Researcher: The target is the bacterial large ribosomal subunit protein bL21: MYAIVSIGGQQFKVEKERKIFVNRLKAKEGSTVDFDQVLMIDNDGEVKIGTPVIEGAKVTAKVLSHLKGDKVIVFKKKRRKGYRKKNGHRQYLSQIQIENIEG

The starting design is an 86-residue minibinder: ELREILKKIRAALRLLMRLLGDKDPELKKAIRDFDKNPEENPDKMIRALRRALRKNFSDDDDDTTVLVIIALIRLVERYKKMLANQ

In silico complex, binder last:
């Protein structure tokens, strides 16, 4: 079972207990946050699709830590295209752990 | 039942169009053609989605576009089977 959620204007695949990095959240470390911009839920082949969001769905996550932008979390993509960054933007990220997918 | 799955397919196609942005105009054309007459040739839509899967699987986006394409292939294949049993 997984969901696709929009967090901070980006789309993420989320699964229960999975840890992901998102743009810096305002919530404190150790607190729980809800995301209601759930675009898709795939429950072992049973798919729900939002129009544009799934009404009544939410993803609950715990804020694990905030990163100060010195560390870049790089998911290596296949070498078909290089990243072209004009400036050295620091990324202010939060690590969250998915606790529940409702919907 | 055909209406229910077609609703899901159309919703998923709109999500995919949003995720693609201005990428993959060939897939976007195939989506528009399917939306006009979904009963005419669902195999054409499946082939376009499989082509797009191969192209987008190593793009800058993470797994989300790929996941939507995979879900769409499954839905359109189910839709195709339902049409054949009609």
């Amino acid at each position: 079972m997984y969901a696709i959620v929009s967090i901070g204007g980006q789309q993420f695949k989320v699964e229960k207990e999975r840890k992901i990095f998102v743009n810096r959240l305002k919530a404190k470390e150790g607190s729980t946050v809800d995301f209601d911009q759930v675009l898709m839920i795939d429950n072992d082949g049973e798919v729900k699709i939002g129009t544009p969001v799934i009404e009544g769905a939410k993803v609950t996550a715990k804020v694990l830590s905030h990163l100060k932008g010195d560390k870049v979390i790089v998911f290596k993509k296949k070498r078909r295209k290089g990243y072209r960054k004009k400036n050295g933007h620091r990324q202010y990220l939060s690590q969250i752990q998915i606790e529940n997918i409702e919907g | 039942e055909l209406r229910e799955i077609l609703k899901k397919i159309r919703a998923a196609l709109r999500l995919l169009m949003r995720l693609l942005g201005d990428k993959d105009p060939e897939l976007k054309k195939a989506i528009r053609d399917f939306d006009k007459n979904p009963e005419e040739n669902p195999d054409k839509m499946i082939r376009a989605l499989r082509r797009a899967l191969r192209k987008n699987f190593s793009d800058d986006d993470d797994d989300t576009t790929v996941l939507v394409i995979i879900a769409l292939i499954r839905l359109v294949e189910r839709y195709k089977k339902m049409l054949a049993n009609q």

Where do they meet?

Modeller: Mostly on the target's strands. From binder helix 1, Lys8, Ala11, Ala12, Leu15 and Leu19 reach target Gln11, Leu39, Val47 and Ile49. From helix 4, Thr64, Leu67, Ala71 and Arg74 reach target Tyr2, Ile4, Gln11 to Lys13, Met40 and Asp42. All structures and binding outcomes here are computed, not measured.

Researcher: Is K8T bad news for binding?

Modeller: Neither good nor bad, by prediction, so it is not kept. Threonine gives up Lys8's hydrogen bond to the target's Val47 backbone and only grazes Val47 and Ile49. That bond seems dispensable.

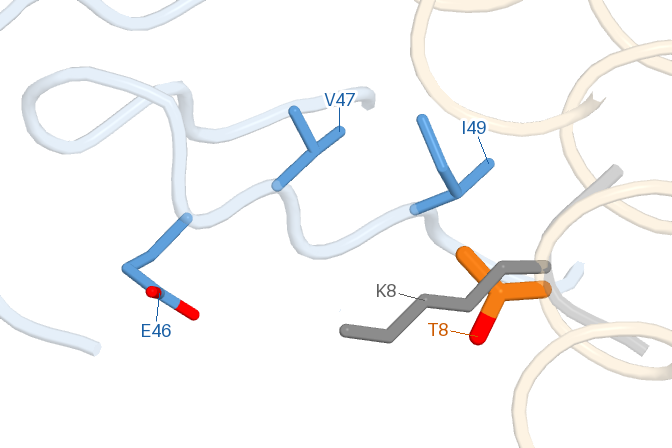
K8T beside target Glu46, Val47 and Ile49, with the old side chain gray, the new orange and the target blue. These views use one predicted model apiece and draw its polar contacts as dashes; a bond that most other predictions lack is treated as absent in the text.

Researcher: Does A12F reduce affinity?

Modeller: Yes, predicted affinity falls sharply. Ala12 sits against target Ile49, and with phenylalanine no reliable complex emerges. The ring probably has no room.

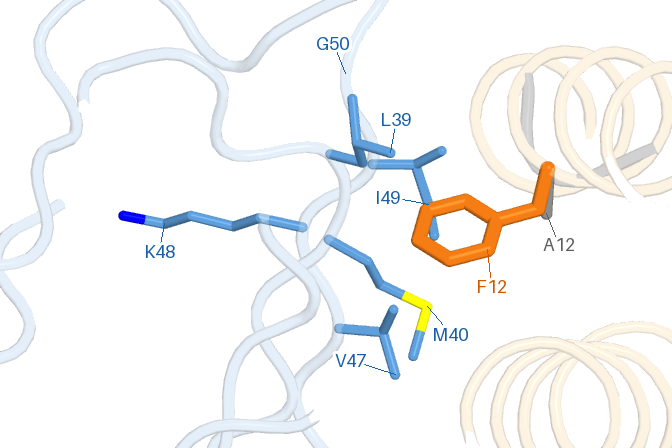
A12F laid onto the earlier pose, near target Met40 and Ile49.

Researcher: After L67R, does the binder attach better?

Modeller: No, far less well in the model. Arginine still lies against target Tyr2 and Lys13, but its positive charge probably repels that lysine. Binder Thr64 also loses target Gln11 and Phe12.

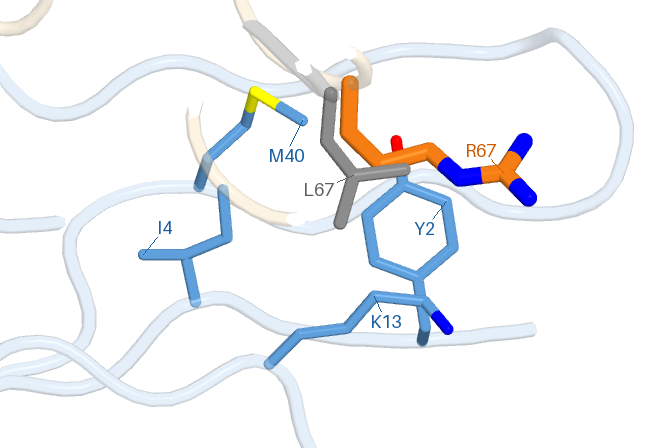
L67R with target Tyr2 and Lys13.

Researcher: Does the F57V+D63E+L67A variant bind more tightly than the running best?

Modeller: Yes, it is predicted to, and becomes the running best. Position 57 stays off the interface. Unlike aspartate, the longer Glu63 rests against target Lys13 and forms a salt bridge with Arg18. Ala67 keeps leucine's partners and adds a backbone hydrogen bond to target Tyr2. Binder Thr64 trades target Gln11 and Phe12 for a hydrogen bond to Lys13's backbone. This variant alone cannot apportion the credit.

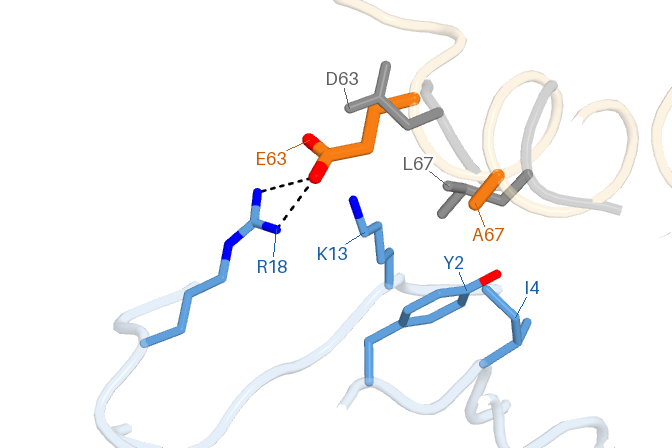
L67A and D63E with target Tyr2, Lys13 and Arg18.

Researcher: Would A12Q+E63R+R74K make a stronger or weaker binder?

Modeller: Much weaker, computationally, with no trustworthy pose. Glutamine may crowd target Ile49, Arg63 would bring positive charge toward target Lys13 and Arg18, and lysine might replace Arg74 poorly opposite target Asp42. Any could contribute.

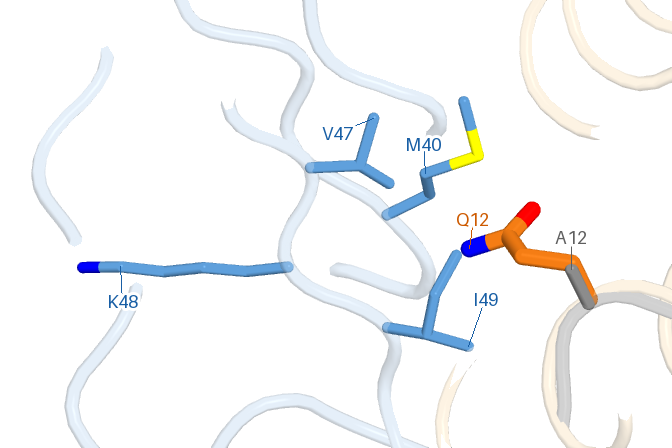
A12Q laid onto the earlier pose, near target Met40 and Ile49.

Researcher: Is A12S+L15N+E63Q bad news?

Modeller: Yes, predicted binding worsens, and the pose changes. The polar Ser12 and Asn15 let go of target Ile49, Leu39 and Met40. Gln63 loses the salt bridge, instead contacting target Ile4 and Gln11 to Lys13, with a backbone hydrogen bond to Gln11. That apparently cannot replace the lost hydrophobic contacts.

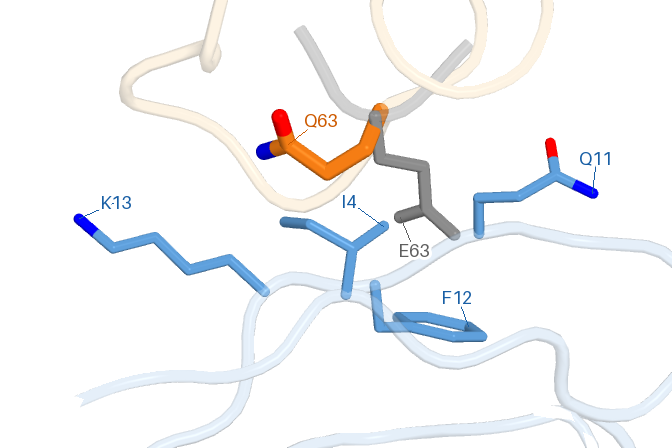
E63Q with target Ile4 and Gln11 to Lys13, the old binder laid onto the new pose.

Researcher: Does A67L reduce affinity?

Modeller: Yes, modelled affinity decreases. Leucine still touches target Tyr2 and Lys13, but the backbone hydrogen bonds to both disappear, as does binder Leu15's contact with target Met40. Binder Thr64 regains target Gln11 and Phe12, and Glu63 gains a salt bridge to target Lys13, without making up the loss. This reversal isolates alanine's benefit, probably a closer seating of the helix.

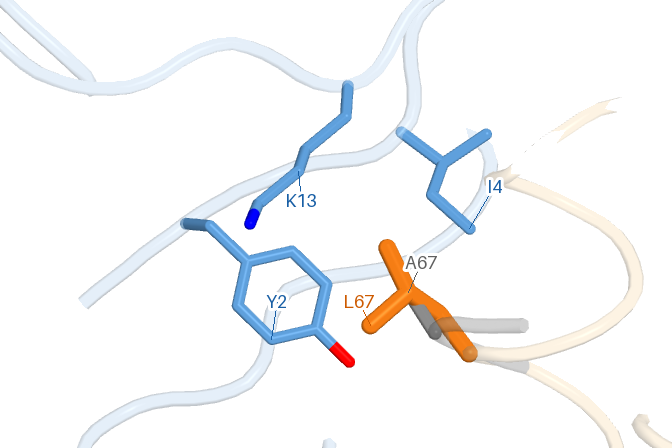
A67L with target Tyr2, Ile4 and Lys13.

Researcher: Does the binder attach better after K36R?

Modeller: No, about as before in the prediction, so it is not kept. Neither side chain engages the target from helix 2. A salt bridge between binder Lys8 and target Glu46 lapses at no evident cost.

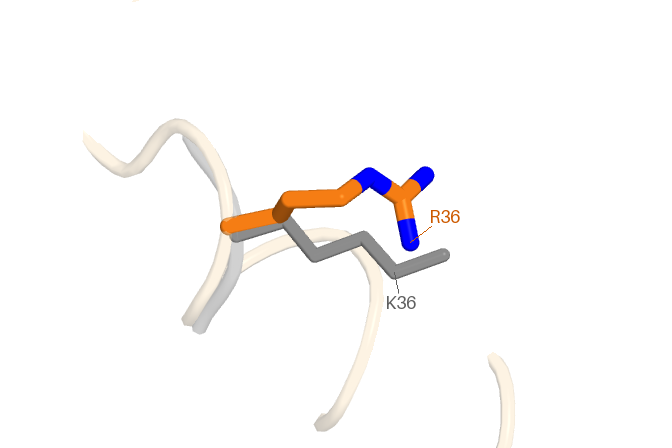
K36R, with no target residue close enough to draw.

Researcher: Does A11I+L15Y+E63A bind more tightly than the running best?

Modeller: No, far less tightly by prediction, and no dependable complex forms. Larger side chains may crowd target Ile49 at position 11 and target Leu39 and Met40 at 15, while Ala63 cannot form a salt bridge. Their effects are inseparable here.

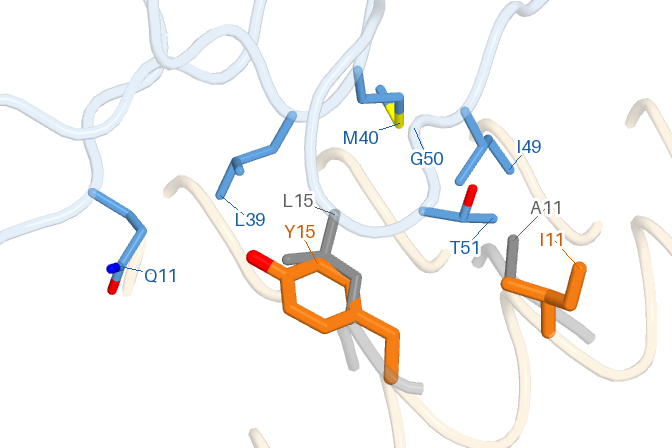
L15Y and A11I near target Leu39, Met40 and Ile49.

Researcher: Stronger or weaker with E63N+T64W+L75V?

Modeller: Much weaker, the model says. Asn63 loses target Lys13 and Arg18. Trp64 touches target Ile4 and Gln11, but the hydrogen bond to Lys13 goes. Binder Val75 and Ala71 settle against target Val47, while helix 1 loses its links to target Glu46, Val47 and Ile49. Tryptophan's bulk may be displacing the binder.

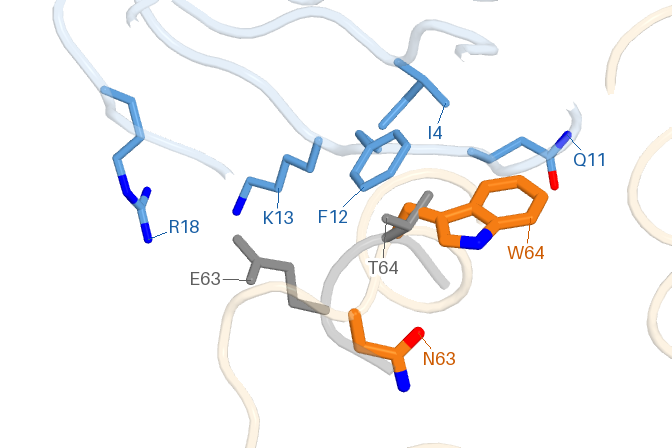
T64W and E63N with target Ile4, Gln11, Lys13 and Arg18.

Researcher: Is L15A bad news?

Modeller: Yes, very bad in the prediction, leaving no convincing pose. Leu15 covers target Leu39 and Met40, and a lone methyl group presumably cannot fill that hydrophobic space.

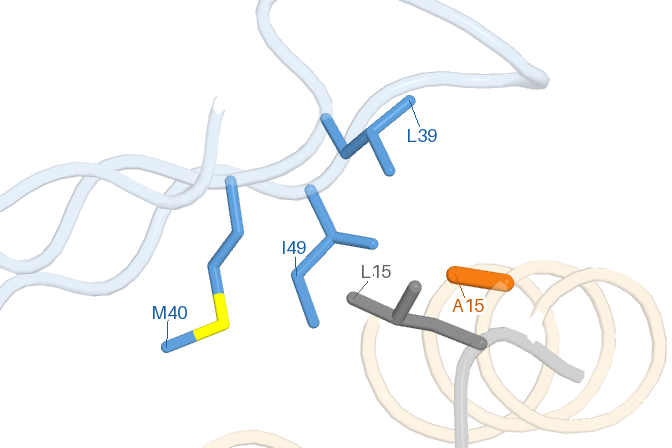
L15A with target Leu39, Met40 and Ile49.

Researcher: Does A12V+R14K+E63M reduce affinity?

Modeller: No, predicted affinity holds steady, and the running best stays. Val12 keeps target Ile49 and adds Met40, Lys14 loses a marginal contact with target Thr51, and Met63 only brushes target Lys13, without the Arg18 salt bridge. Gains may offset losses, but that bridge is evidently not essential.

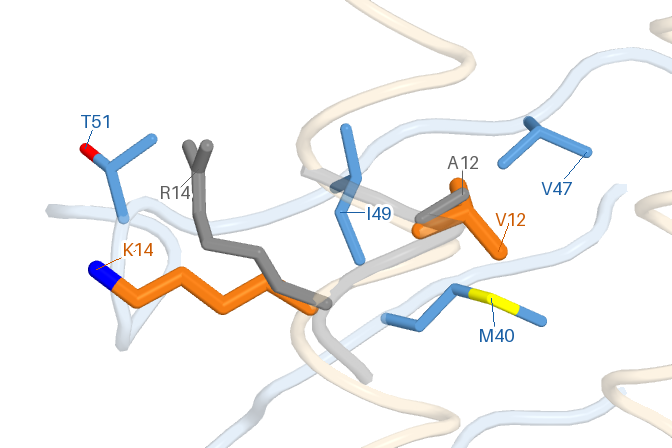
A12V and R14K with target Met40, Ile49 and Thr51.

Researcher: After K8L+E63D+R74T, does the binder attach better?

Modeller: No, it is predicted to attach far less well. Leu8 loses target Glu46 and the Val47 hydrogen bond, Asp63 falls short of target Arg18, and Thr74 leaves target Asp42. Three salt bridges vanish together, probably too many, though no single mutation can be blamed.

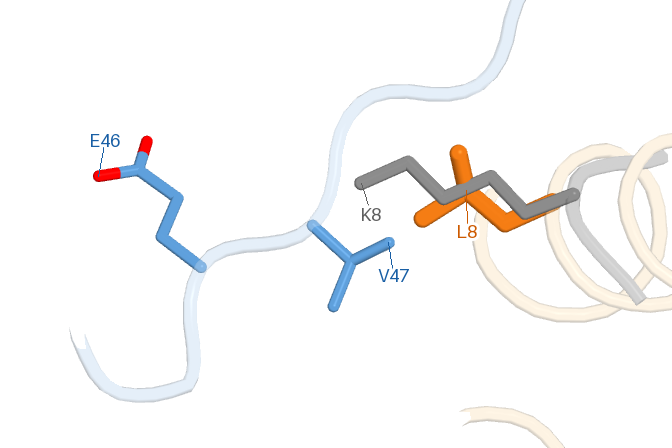
K8L with target Glu46 and Val47.

Researcher: Does A71V bind more tightly than the running best?

Modeller: Yes, more tightly in the model, and it is carried forward. Alanine only skims the target, whereas valine nestles against target Met40 and Val47, probably filling a hydrophobic gap. The gain comes despite losing binder Lys8's salt bridge and Ala67's backbone hydrogen bond.

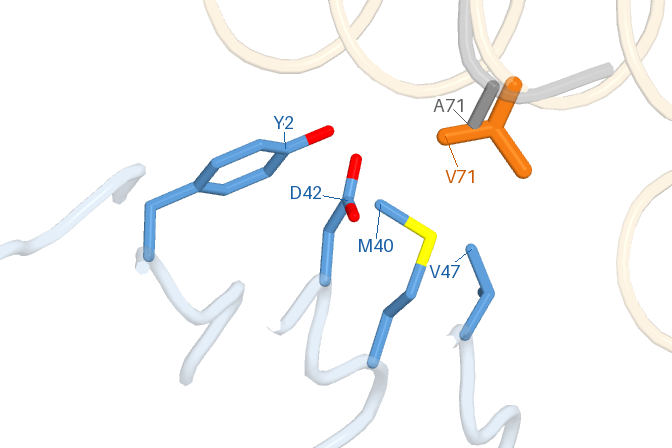
A71V with target Tyr2, Met40, Asp42 and Val47.

Researcher: Would E1S+E40R+T64V be stronger or weaker?

Modeller: Stronger, by prediction, and it becomes the running best. Binder positions 1 and 40 lie in loops without lasting target contact. Valine swaps Thr64's hydroxyl for a methyl, giving up the hydrogen bond to target Lys13 but contacting Gln11, Phe12 and Lys13 as well as Ile4. That broader packing is the likeliest cause, though it is not isolated.

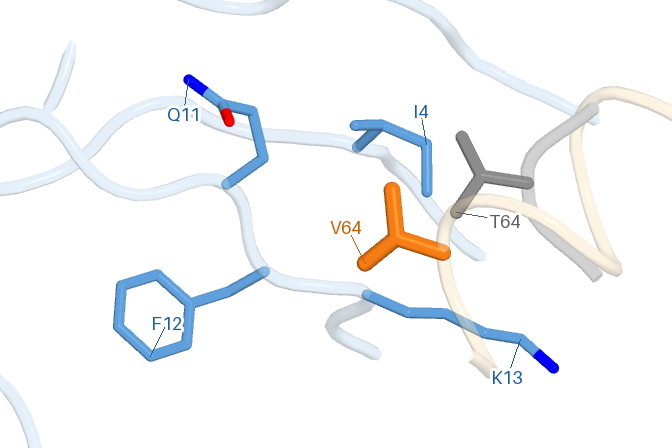
T64V with target Ile4, Gln11, Phe12 and Lys13.

Researcher: Is M17N bad news?

Modeller: Neither good nor bad in the model, so methionine stays. Although on helix 1, this position engages the target with neither side chain.

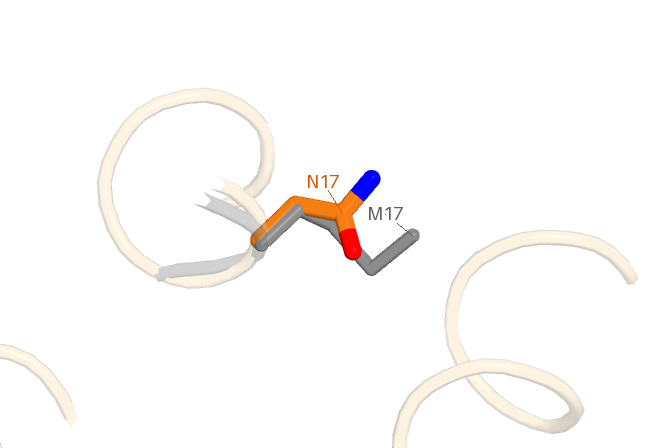
M17N, with no target residue within drawing range.

Researcher: Does K8I+V64H+A67L reduce affinity?

Modeller: Yes, expected affinity drops steeply, with no credible pose. Isoleucine cannot make lysine's hydrogen bond to target Val47, histidine may crowd the patch around target Ile4 and Phe12, and Leu67 is already unfavorable on its own.

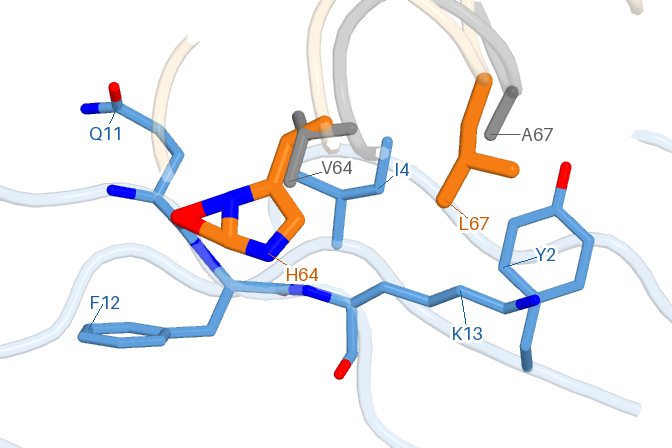
V64H and A67L near target Tyr2, Ile4 and Gln11 to Lys13.

Researcher: After A11G+L15V+V68F, does the binder attach better?

Modeller: No, far less well as modelled. Gly11 and Val15 barely reach target Ile49 and Leu39 respectively. Phe68 keeps target Met40 and adds Ile4, but binder Ala67 loses target Lys13. Helix 1 probably loses grip while the ring props helix 4 away.

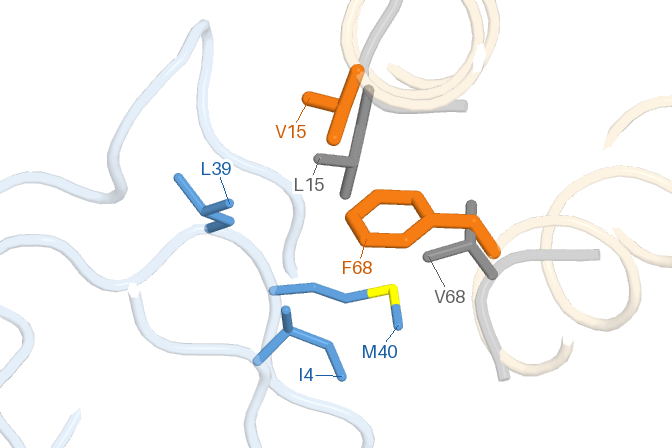
V68F and L15V with target Ile4, Leu39 and Met40.

Researcher: Does G21Q bind more tightly than the running best?

Modeller: No, just as tightly by prediction, so it is not kept. This loop position makes no lasting target contact before or after.

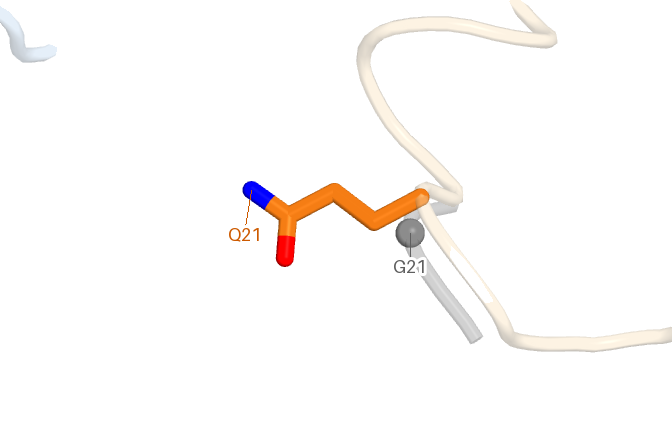
G21Q, with no target residue near enough to show.

Researcher: Which design is best overall?

Modeller: The one carrying E1S+E40R+F57V+D63E+T64V+L67A+A71V, predicted to bind far better than the start, with a confidently modelled interface: SLREILKKIRAALRLLMRLLGDKDPELKKAIRDFDKNPERNPDKMIRALRRALRKNVSDDDDEVTVAVIIVLIRLVERYKKMLANQ

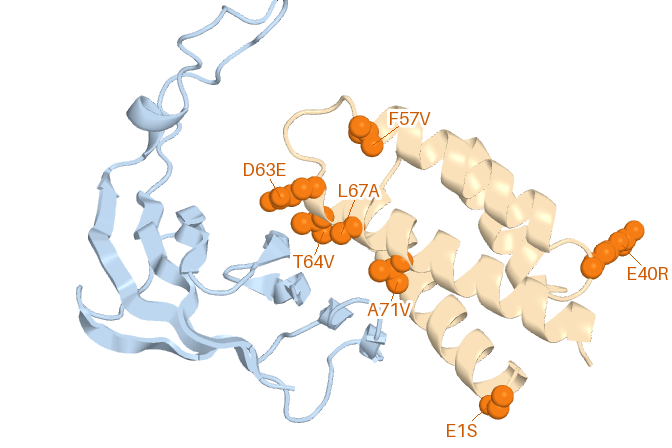
The final complex, target pale blue and binder pale orange, with side chains changed from the start as orange spheres.

Researcher: What does this target want from a binder?

Modeller: The predictions favor closely fitted hydrophobic side chains on two helices. On helix 1, that means Leu15 against target Leu39, and small residues at 11 and 12 against target Ile49, with valine apparently tolerated at 12. On helix 4, they favor Val64 against target Ile4 and Gln11 to Lys13, Ala67 against target Tyr2 and Lys13, and Val68 and Val71 on target Met40, with Val71 also reaching Val47.

Around that core, the best design pairs Glu63 with target Arg18 and Arg74 with target Asp42, though neither pairing is tested alone. Lys8's hydrogen bond seems optional.

The predictions disfavor shrinking Leu15, a ring at 12, and leucine or arginine at 67. Less certainly, since other mutations accompany them, they disfavor rings at 15, 64 and 68, polar residues at 12 and 15, positive charge at 63, and removing several salt bridges at once.